# Side-chain replacements in a nanobody against an Sm domain-containing protein

The target is an Sm domain-containing protein from Candidatus Lokiarchaeota.

Target sequence: MSNQNNRNKNPLNILQAAQNSQILLRLKDGTEYRGLLKEIDAYMNMILENCTELMEGSPVAKYSEIFIRGNNLLFIKPDASQIM

Starting nanobody, numbered sequentially along the chain: EVQLVESGGGLVQPGGSLRLSCAASGFSLDDVLVIHWVRRAPGKGEELVARILLFFGTTYYADSVKGRFTISADISKNTAYLQMNSLRVEDTAVYYCARQLLGEVVGLSPESADHWGQGTLVTVSS

Here is the predicted structure of the unmutated complex.
């Protein structure tokens, strides 16, 4: 899909738009985190609330509040928890 | 050699003020993600009073102290502070500071702190 959406979906704009919403992120080691994005800076450092840690798709821990360094981030996307 | 030393506690009347200090040595607050202030009243569990997220500069306060207490940090003095105003009898407790170091993935909770000070006693009594 080659359209203007690629330019409008740069990582910072997407993350700012996702602030105070559910997100899914994956670190370079394969660990994933799902939670409410509360804080984010230009370096992709983040605070998530009500976060679930996932390993190989399975929940392994929960955190009421967690800090994640941006330098290990592989990707981040909106979590539309209702995937049909 | 890592130390957190609380000071500034004492006896104060209701409505009074105290400023607690948490002096760090053996490490720099530049390496710290969070400083927590936690209190324990006699016969009660621990209550998170305030925290400062040094990386973002944001603060949190328990509802019981919001508007009366202010947490801050002075990196040049390697010290965190808790300004306590309008003190009440129910604020009587031993107050501890605790650190969480900056890391790749860190849960933000006093239970995740790796070092605690010895505590300073605050007594609010008429």
């Amino acid at each position: 899909m080659s359209n203007q959406n690629n330019r409008n979906k740069n990582p910072l704009n997407i993350l700012q738009a996702a602030q105070n919403s559910q997100i899914l992120l994956r670190l370079k080691d394969g660990t994933e985190y799902r939670g409410l994005l509360k804080e984010i800076d230009a370096y992709m450092n983040m605070i998530l609330e009500n976060c679930t840690e996932l390993m190989e798709g399975s929940p392994v821990a929960k955190y009421s509040e967690i800090f994640i360094r941006g330098n290990n981030l592989l990707f981040i996307k909106p979590d539309a928890s209702q995937i049909m | 050699e890592v130390q957190l030393v609380e000071s500034g506690g004492g006896l104060v009347q209701p409505g009074g003020s105290l400023r607690l200090s948490c002096a760090a040595s053996g490490f720099s607050l530049d390496d710290v993600l969070v400083i927590h202030w936690v209190r324990r009243a006699p016969g009660k569990g621990e209550e998170l009073v305030a925290r400062i997220l040094l990386f973002f500069g944001t603060t949190y306060y328990a509802d019981s102290v919001k508007g009366r207490f202010t947490i801050s940090a002075d990196i040049s003095k390697n010290t965190a502070y808790l300004q306590m105003n309008s003190l009440r009898v129910e604020d009587t407790a031993v107050y501890y500071c605790a650190r969480q170091l900056l890391g790749e993935v860190v849960g933000l909770s006093p239970e995740s702190a790796d070092h605690w000070g010895q505590g300073t006693l605050v007594t609010v009594s008429s």

All structures and effects on binding here are computed, so they are presumably sensible estimates, but none is a measurement.

1. What happens with tyrosine in place of Val106, a residue in the binder's CDR3 loop whose backbone hydrogen-bonds to that of target Phe67? Prediction: The variant scores far below the starting design, which remains the baseline. It has no reliable modelled pose. A large ring may be hard to accommodate where the two backbones run so close together.

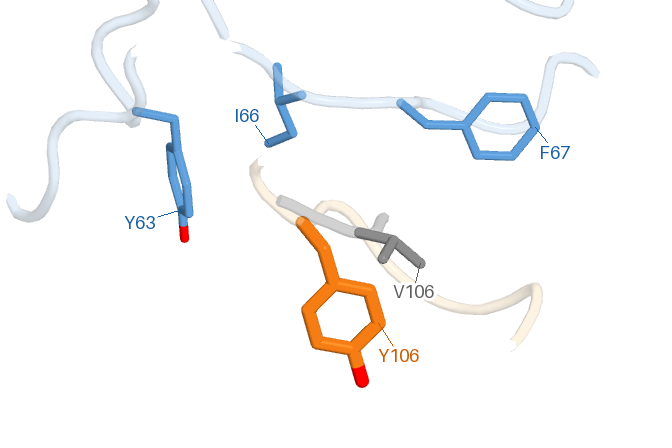
Tyrosine (orange) in place of Val106 (gray), overlaid on the earlier design's pose, with target Tyr63, Ile66 and Phe67 in blue. These views use one predicted model apiece and draw its polar contacts as dashes; the text follows the consensus of the predictions, so the two can differ.

2. How does threonine in place of Val106 fare at the same backbone pairing with target Phe67? Prediction: This replacement is predicted to impair binding, and valine stays. The binder's placement is again uncertain. Threonine has nearly the shape of valine but trades a methyl group for a hydroxyl, which suggests that polarity is unwelcome here.

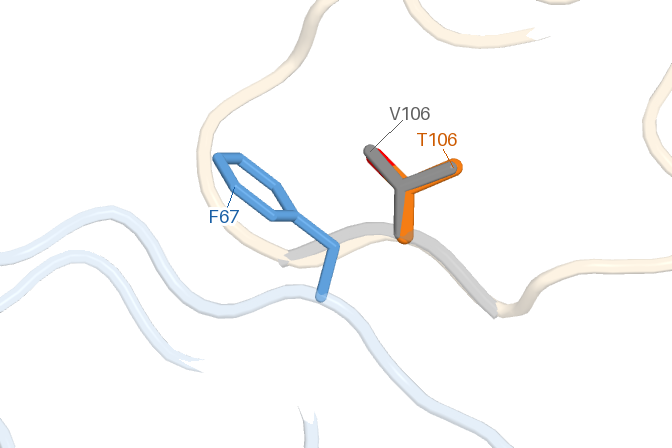
Threonine in place of Val106, with target Phe67.

3. In CDR3, Leu102 rests against target Phe67 and Arg69, while Glu104 hydrogen-bonds to target Asn72 and pairs backbone to backbone with Arg69. What follows from tryptophan in place of Leu102 and phenylalanine in place of Glu104? Prediction: The pair scores far below the baseline and is dropped. No dependable complex emerges. The rings may crowd the loop, and phenylalanine has no side-chain group to hydrogen-bond with, but neither replacement can be blamed alone.

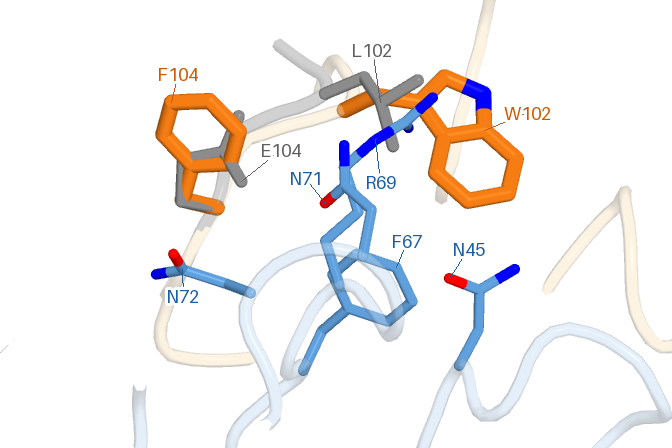
Tryptophan in place of Leu102 and phenylalanine in place of Glu104, with target Asn45, Phe67, Arg69, Asn71 and Asn72.

4. What about aspartate in place of Glu104, which keeps the negative charge beside target Arg69 and Asn72 on a shorter side chain? Prediction: Binding is predicted to improve greatly, and this variant becomes the baseline. Asp104 makes the same backbone bond to Arg69 and also hydrogen-bonds to Asn72, so the contacts alone do not explain the gain. One possibility is that the shorter, less flexible side chain gives up less freedom when it settles against the target.

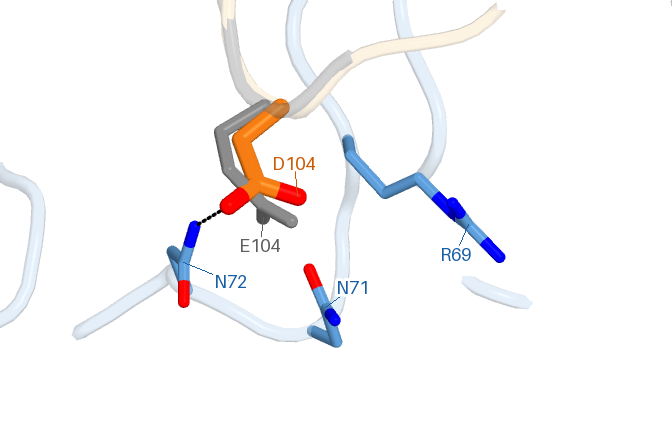
Aspartate in place of Glu104, with target Arg69, Asn71 and Asn72.

5. Binder Gly103 only grazes target Phe67 and Arg69, next to the bonds that Asp104 makes with target Arg69 and Asn72. What comes of arginine in place of Gly103 together with glutamate in place of Asp104? Prediction: The variant scores below the baseline and is set aside. Arg103 stays at the fringe of the interface, and Glu104 keeps the same bonding partners. The loss fits the preference for aspartate in round 4, although this round does not separate out the effect of arginine.

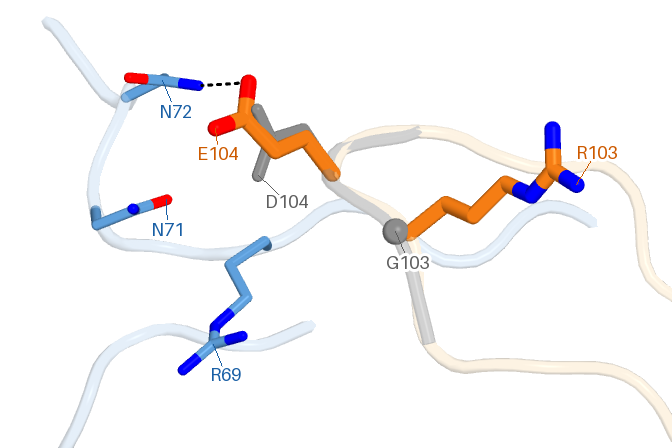
Arginine in place of Gly103 and glutamate in place of Asp104, with target Arg69, Asn71 and Asn72.

6. Farther along CDR3, Leu108 lies against target Ile47, Glu65 and Ile66 and shares a backbone hydrogen bond with Glu65. How does the design respond to tryptophan in place of both Leu108 and Asp104, the partner of target Arg69 and Asn72? Prediction: It scores far below the baseline, and neither replacement is kept. The pose is too uncertain to yield contacts. Such bulky rings could plausibly push the loop away from the target's backbone at either position.

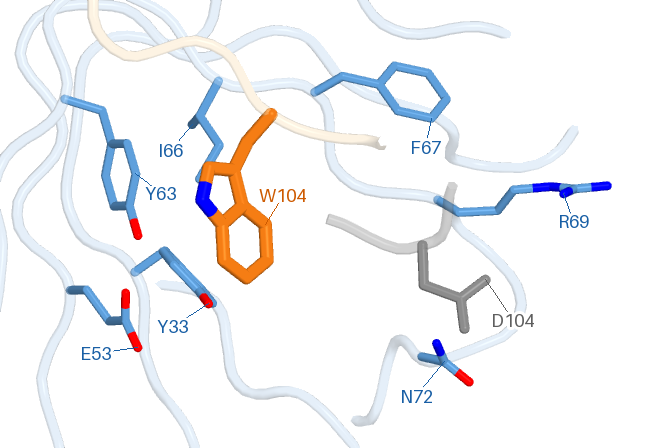
Tryptophan in place of Asp104, overlaid on the earlier design's pose, with target residues including Tyr33, Phe67, Arg69 and Asn72.

7. With Asp104 now in the binder, what is the effect of threonine in place of Val106, the backbone partner of target Phe67? Prediction: It is predicted to impair binding severely, so valine stays. Thr106 still makes the backbone hydrogen bond, so the contacts do not account for the drop. As in round 2, the cost may come from taking a hydroxyl out of water without giving it a good partner.

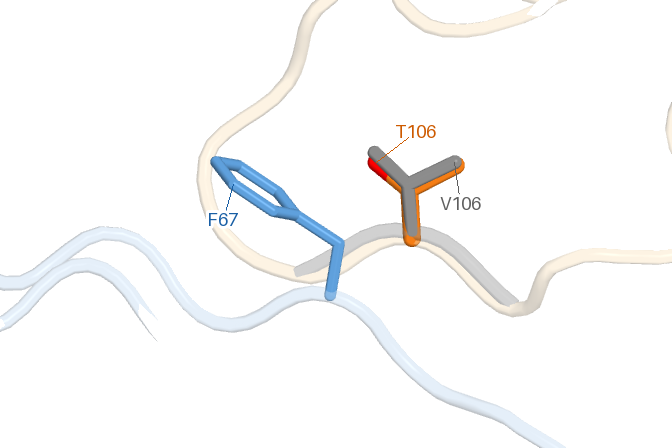
Threonine in place of Val106, shown beside target Phe67.

8. Phe56 in CDR2 nestles among target Glu39, Asp41, Asn45, Met46, Ile47 and Phe67, and Val105 in CDR3 leans on target Tyr33 and Ile66. What do histidine in place of Phe56 and methionine in place of Val105 do? Prediction: Together they score far below the baseline and are discarded. The binder has no trustworthy position on the target. Histidine is smaller and more polar than phenylalanine, and methionine is longer and floppier than valine, so either could spoil a close fit.

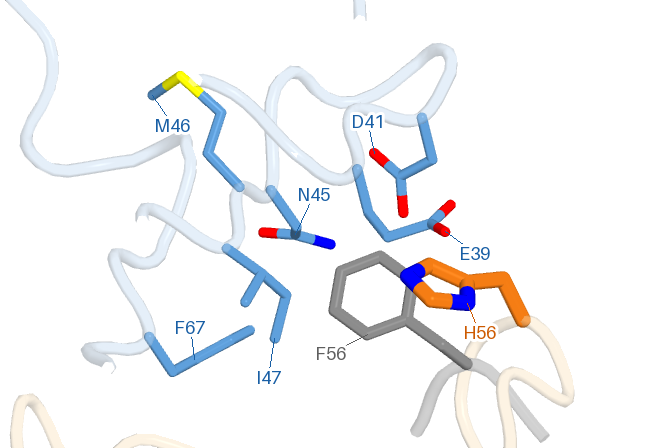
Histidine in place of Phe56, with target Glu39, Asp41, Asn45, Met46, Ile47 and Phe67.

9. Phe55 in CDR2 touches target Asn45 and Phe67, while binder Leu108 reaches target Ile47, Glu65 and Ile66. What results from isoleucine in place of Phe55 and valine in place of Leu108? Prediction: The pair scores above the baseline, and both replacements are carried forward. Ile55 still meets Asn45 and Phe67. Val108 keeps the backbone bond and packing with Glu65 but no longer rests on Ile47 or Ile66. Valine's tendency toward extended backbones may help the pairing, or isoleucine may fit more easily than a ring; the credit cannot be divided.

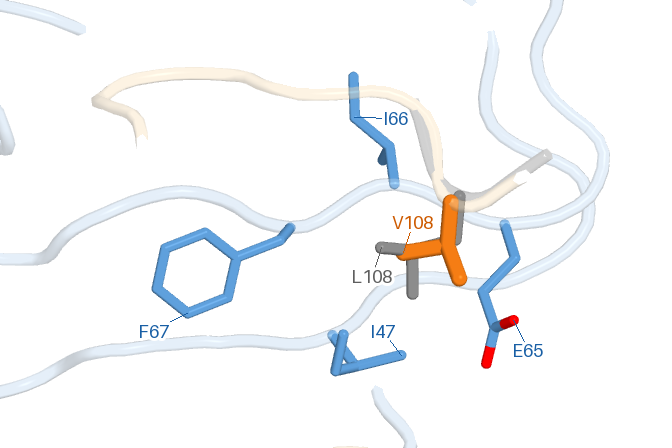
Valine in place of Leu108, with target Ile47, Glu65, Ile66 and Phe67.

10. Binder Val108 now sits against target Glu65 and bonds to its backbone. How does lysine in place of Val108 fare beside this acidic residue? Prediction: Lysine scores far below the baseline, and valine is retained. Although the charges are opposite, no convincing pose appears. The position probably needs nonpolar packing and a steady backbone more than it needs a long, charged side chain.

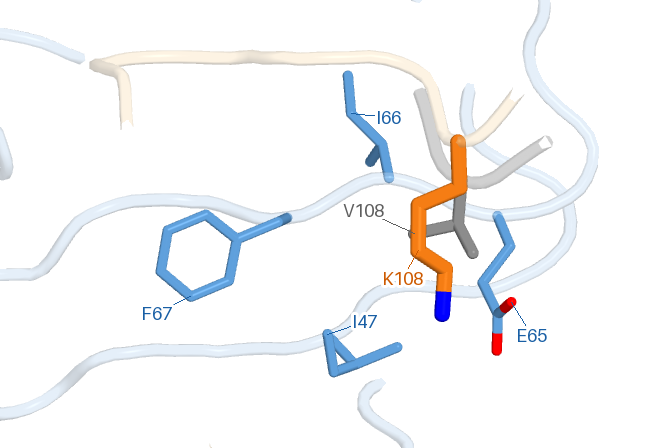
Lysine in place of Val108, with target Ile47, Glu65, Ile66 and Phe67.

11. What is the effect of serine in place of Asp30, a CDR1 residue with no consistent target contact? Prediction: The variant scores about level with the baseline, which keeps aspartate. Serine makes no lasting contact either, so the side chain and its charge probably matter little to this interface.

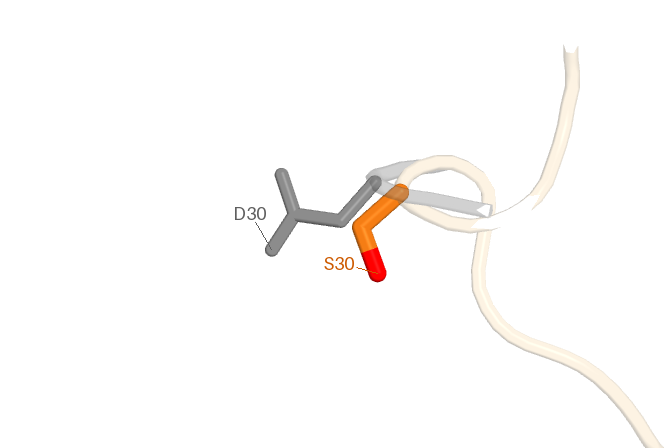
Serine in place of Asp30, with no target residue near enough to draw.

12. In the current baseline, binder Leu102 rests on target Phe67. What happens with isoleucine in place of Leu102? Prediction: Expected binding is essentially unchanged, and leucine stays. Ile102 only brushes target Phe67 and Arg69, while binder Val106 gains packing against Phe67. The contact gained may offset the contact weakened.

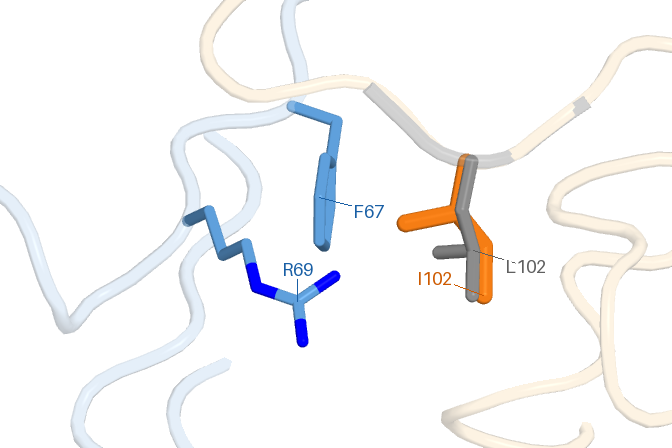
Isoleucine in place of Leu102, with target Phe67 and Arg69.

13. What about alanine in place of Val108, at the binder's backbone bond and packing contact with target Glu65? Prediction: This replacement is predicted to impair binding greatly and is not kept. The complex cannot be modelled with confidence. Alanine has the same backbone groups, so the side chain seems to matter: a lone methyl offers little packing and favors an extended backbone less. Together with the lysine result, this points to a medium-sized nonpolar residue.

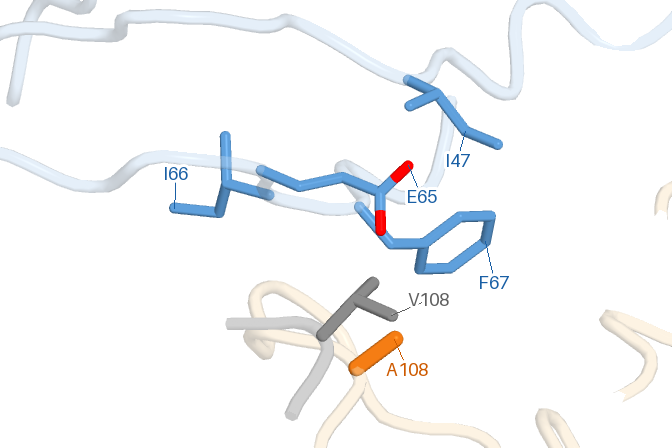
Alanine in place of Val108, with target Ile47, Glu65, Ile66 and Phe67.

14. Arg51 in CDR2 forms a salt bridge with target Glu65, and binder Val106 pairs with the backbone of target Phe67. How do glycine in place of Arg51 and leucine in place of Val106 perform? Prediction: The combination scores far below the baseline and is dropped. Its pose is unreliable. Glycine cannot form the salt bridge, and leucine is longer than valine and branches farther from the backbone. Either change, or both, could be responsible.

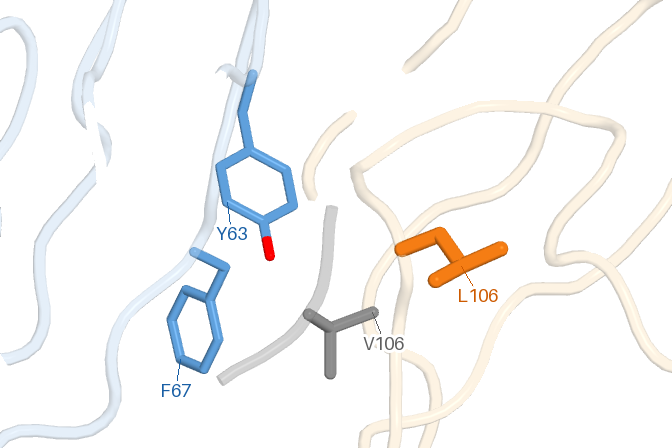
Leucine in place of Val106, overlaid on the earlier design's pose, with target Tyr63 and Phe67.

15. What does isoleucine in place of Gly103 do, where the binder only skims target Phe67 and Arg69? Prediction: It scores about the same as the baseline, so glycine remains. Ile103 has just a glancing contact with Phe67, and its neighbor Asp104 gains packing against Arg69. The added side chain probably points mostly away from the target.

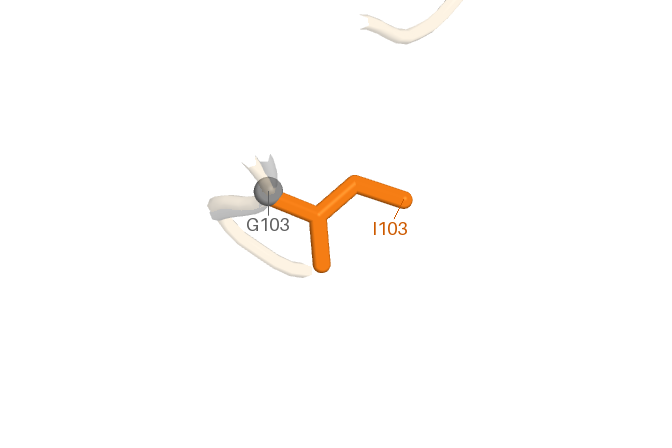
Isoleucine in place of Gly103, with no target residue close enough to show.

16. Another CDR3 glycine, Gly107, lightly touches target Tyr63, Glu65 and Ile66. What does valine in place of Gly107 do? Prediction: It is predicted to improve binding and joins the baseline. Val107 packs against Tyr63, and its neighbors gain packing too: Asp104 with target Asn72, Val105 with target Ile68, and Val106 with target Phe67. Valine likely supplies a nonpolar surface for the tyrosine ring while stiffening the loop in the extended shape that matches the target's strand.

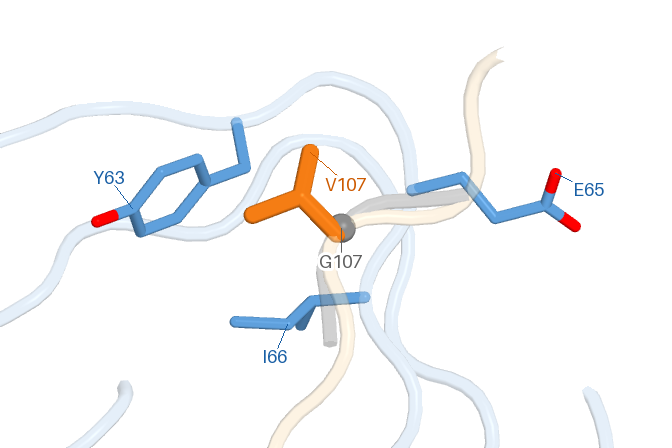
Valine in place of Gly107, with target Tyr63, Glu65 and Ile66.

17. Leu33 in CDR1 and Leu102 in CDR3 both press on target Phe67. What follows from phenylalanine in place of Leu33 and isoleucine in place of Leu102? Prediction: The variant scores far below the baseline, and both leucines stay. Both new residues pack against Phe67, and Ile102 also reaches target Arg69. Binder Asp104 gains a salt bridge to Arg69, while Val105 loses its packing with target Ile68. Since Ile102 was neutral in round 12, crowding by Phe33 is the likelier cause, though the baseline has changed since then.

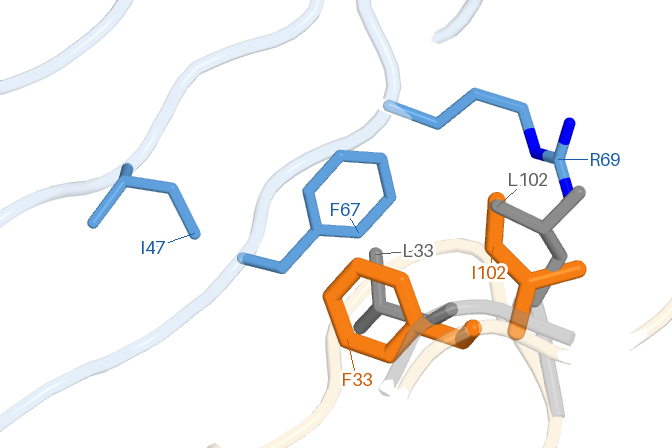
Phenylalanine in place of Leu33 and isoleucine in place of Leu102, with target Ile47, Phe67 and Arg69.

18. How does glutamine in place of Gly103 fare, putting a polar side chain where the binder grazes target Phe67 and Arg69? Prediction: Computed binding hardly moves, and glycine is retained. Gln103 touches the same residues just as lightly. As with isoleucine, the side chain appears to find little to engage.

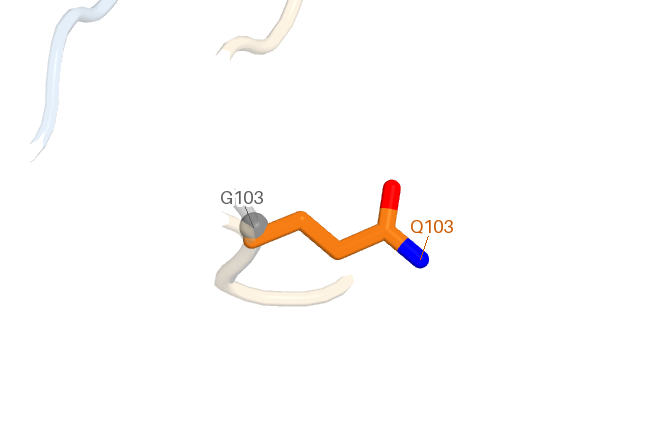
Glutamine in place of Gly103, with no target residue within drawing distance.

The best design overall is the baseline from round 16, which scores far above the start and has a confidently predicted interface. It carries isoleucine in place of Phe55, aspartate in place of Glu104, valine in place of Gly107 and valine in place of Leu108.

Final sequence: EVQLVESGGGLVQPGGSLRLSCAASGFSLDDVLVIHWVRRAPGKGEELVARILLIFGTTYYADSVKGRFTISADISKNTAYLQMNSLRVEDTAVYYCARQLLGDVVVVSPESADHWGQGTLVTVSS

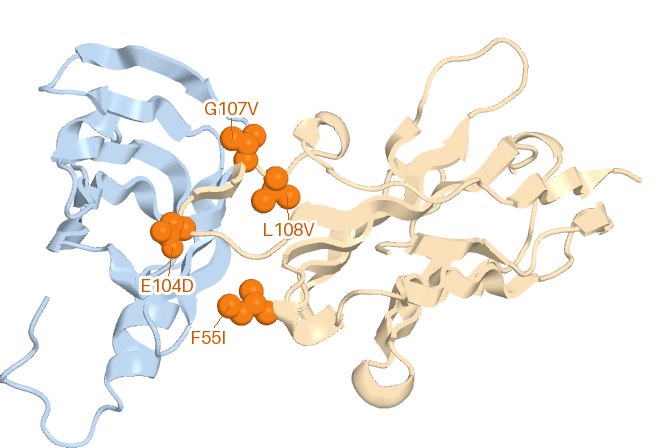
The whole final complex, with the target in pale blue, the binder in pale orange and the side chains that differ from the start as orange spheres.

The predictions favor a binder whose CDR3 runs alongside the target from Glu65 to Arg69, with backbone hydrogen bonds from binder positions 104, 106 and 108 to target Arg69, Phe67 and Glu65, respectively. At 104 they prefer aspartate to glutamate as the partner of target Asn72. From 105 to 108 they favor compact, branched, nonpolar side chains, all valine in the best design, which cover target Tyr63 and Glu65 through Ile68.

Around that pairing, the favored design surrounds target Phe67 with the nonpolar side chains of binder Leu33, Ile55, Phe56 and Leu102. Phe56 also spreads across target Glu39 to Asp41 and Asn45 to Ile47, flanked by binder Leu53 on target Ile47 and binder Thr58 on target Glu39. Binder Arg51 supplies the salt bridge to target Glu65. The case for these CDR1 and CDR2 residues rests on modelled contacts and paired replacements, so it is less direct.

The predictions disfavor threonine or tyrosine at binder position 106, and lysine or alanine at 108. New aromatic rings at 33, 102, 104 or 108 also score poorly, as does giving up Arg51, Phe56 or Val105, although each was tried only alongside another replacement. Binder positions 30 and 103 tolerate the single replacements tried there, with no predicted gain in binding.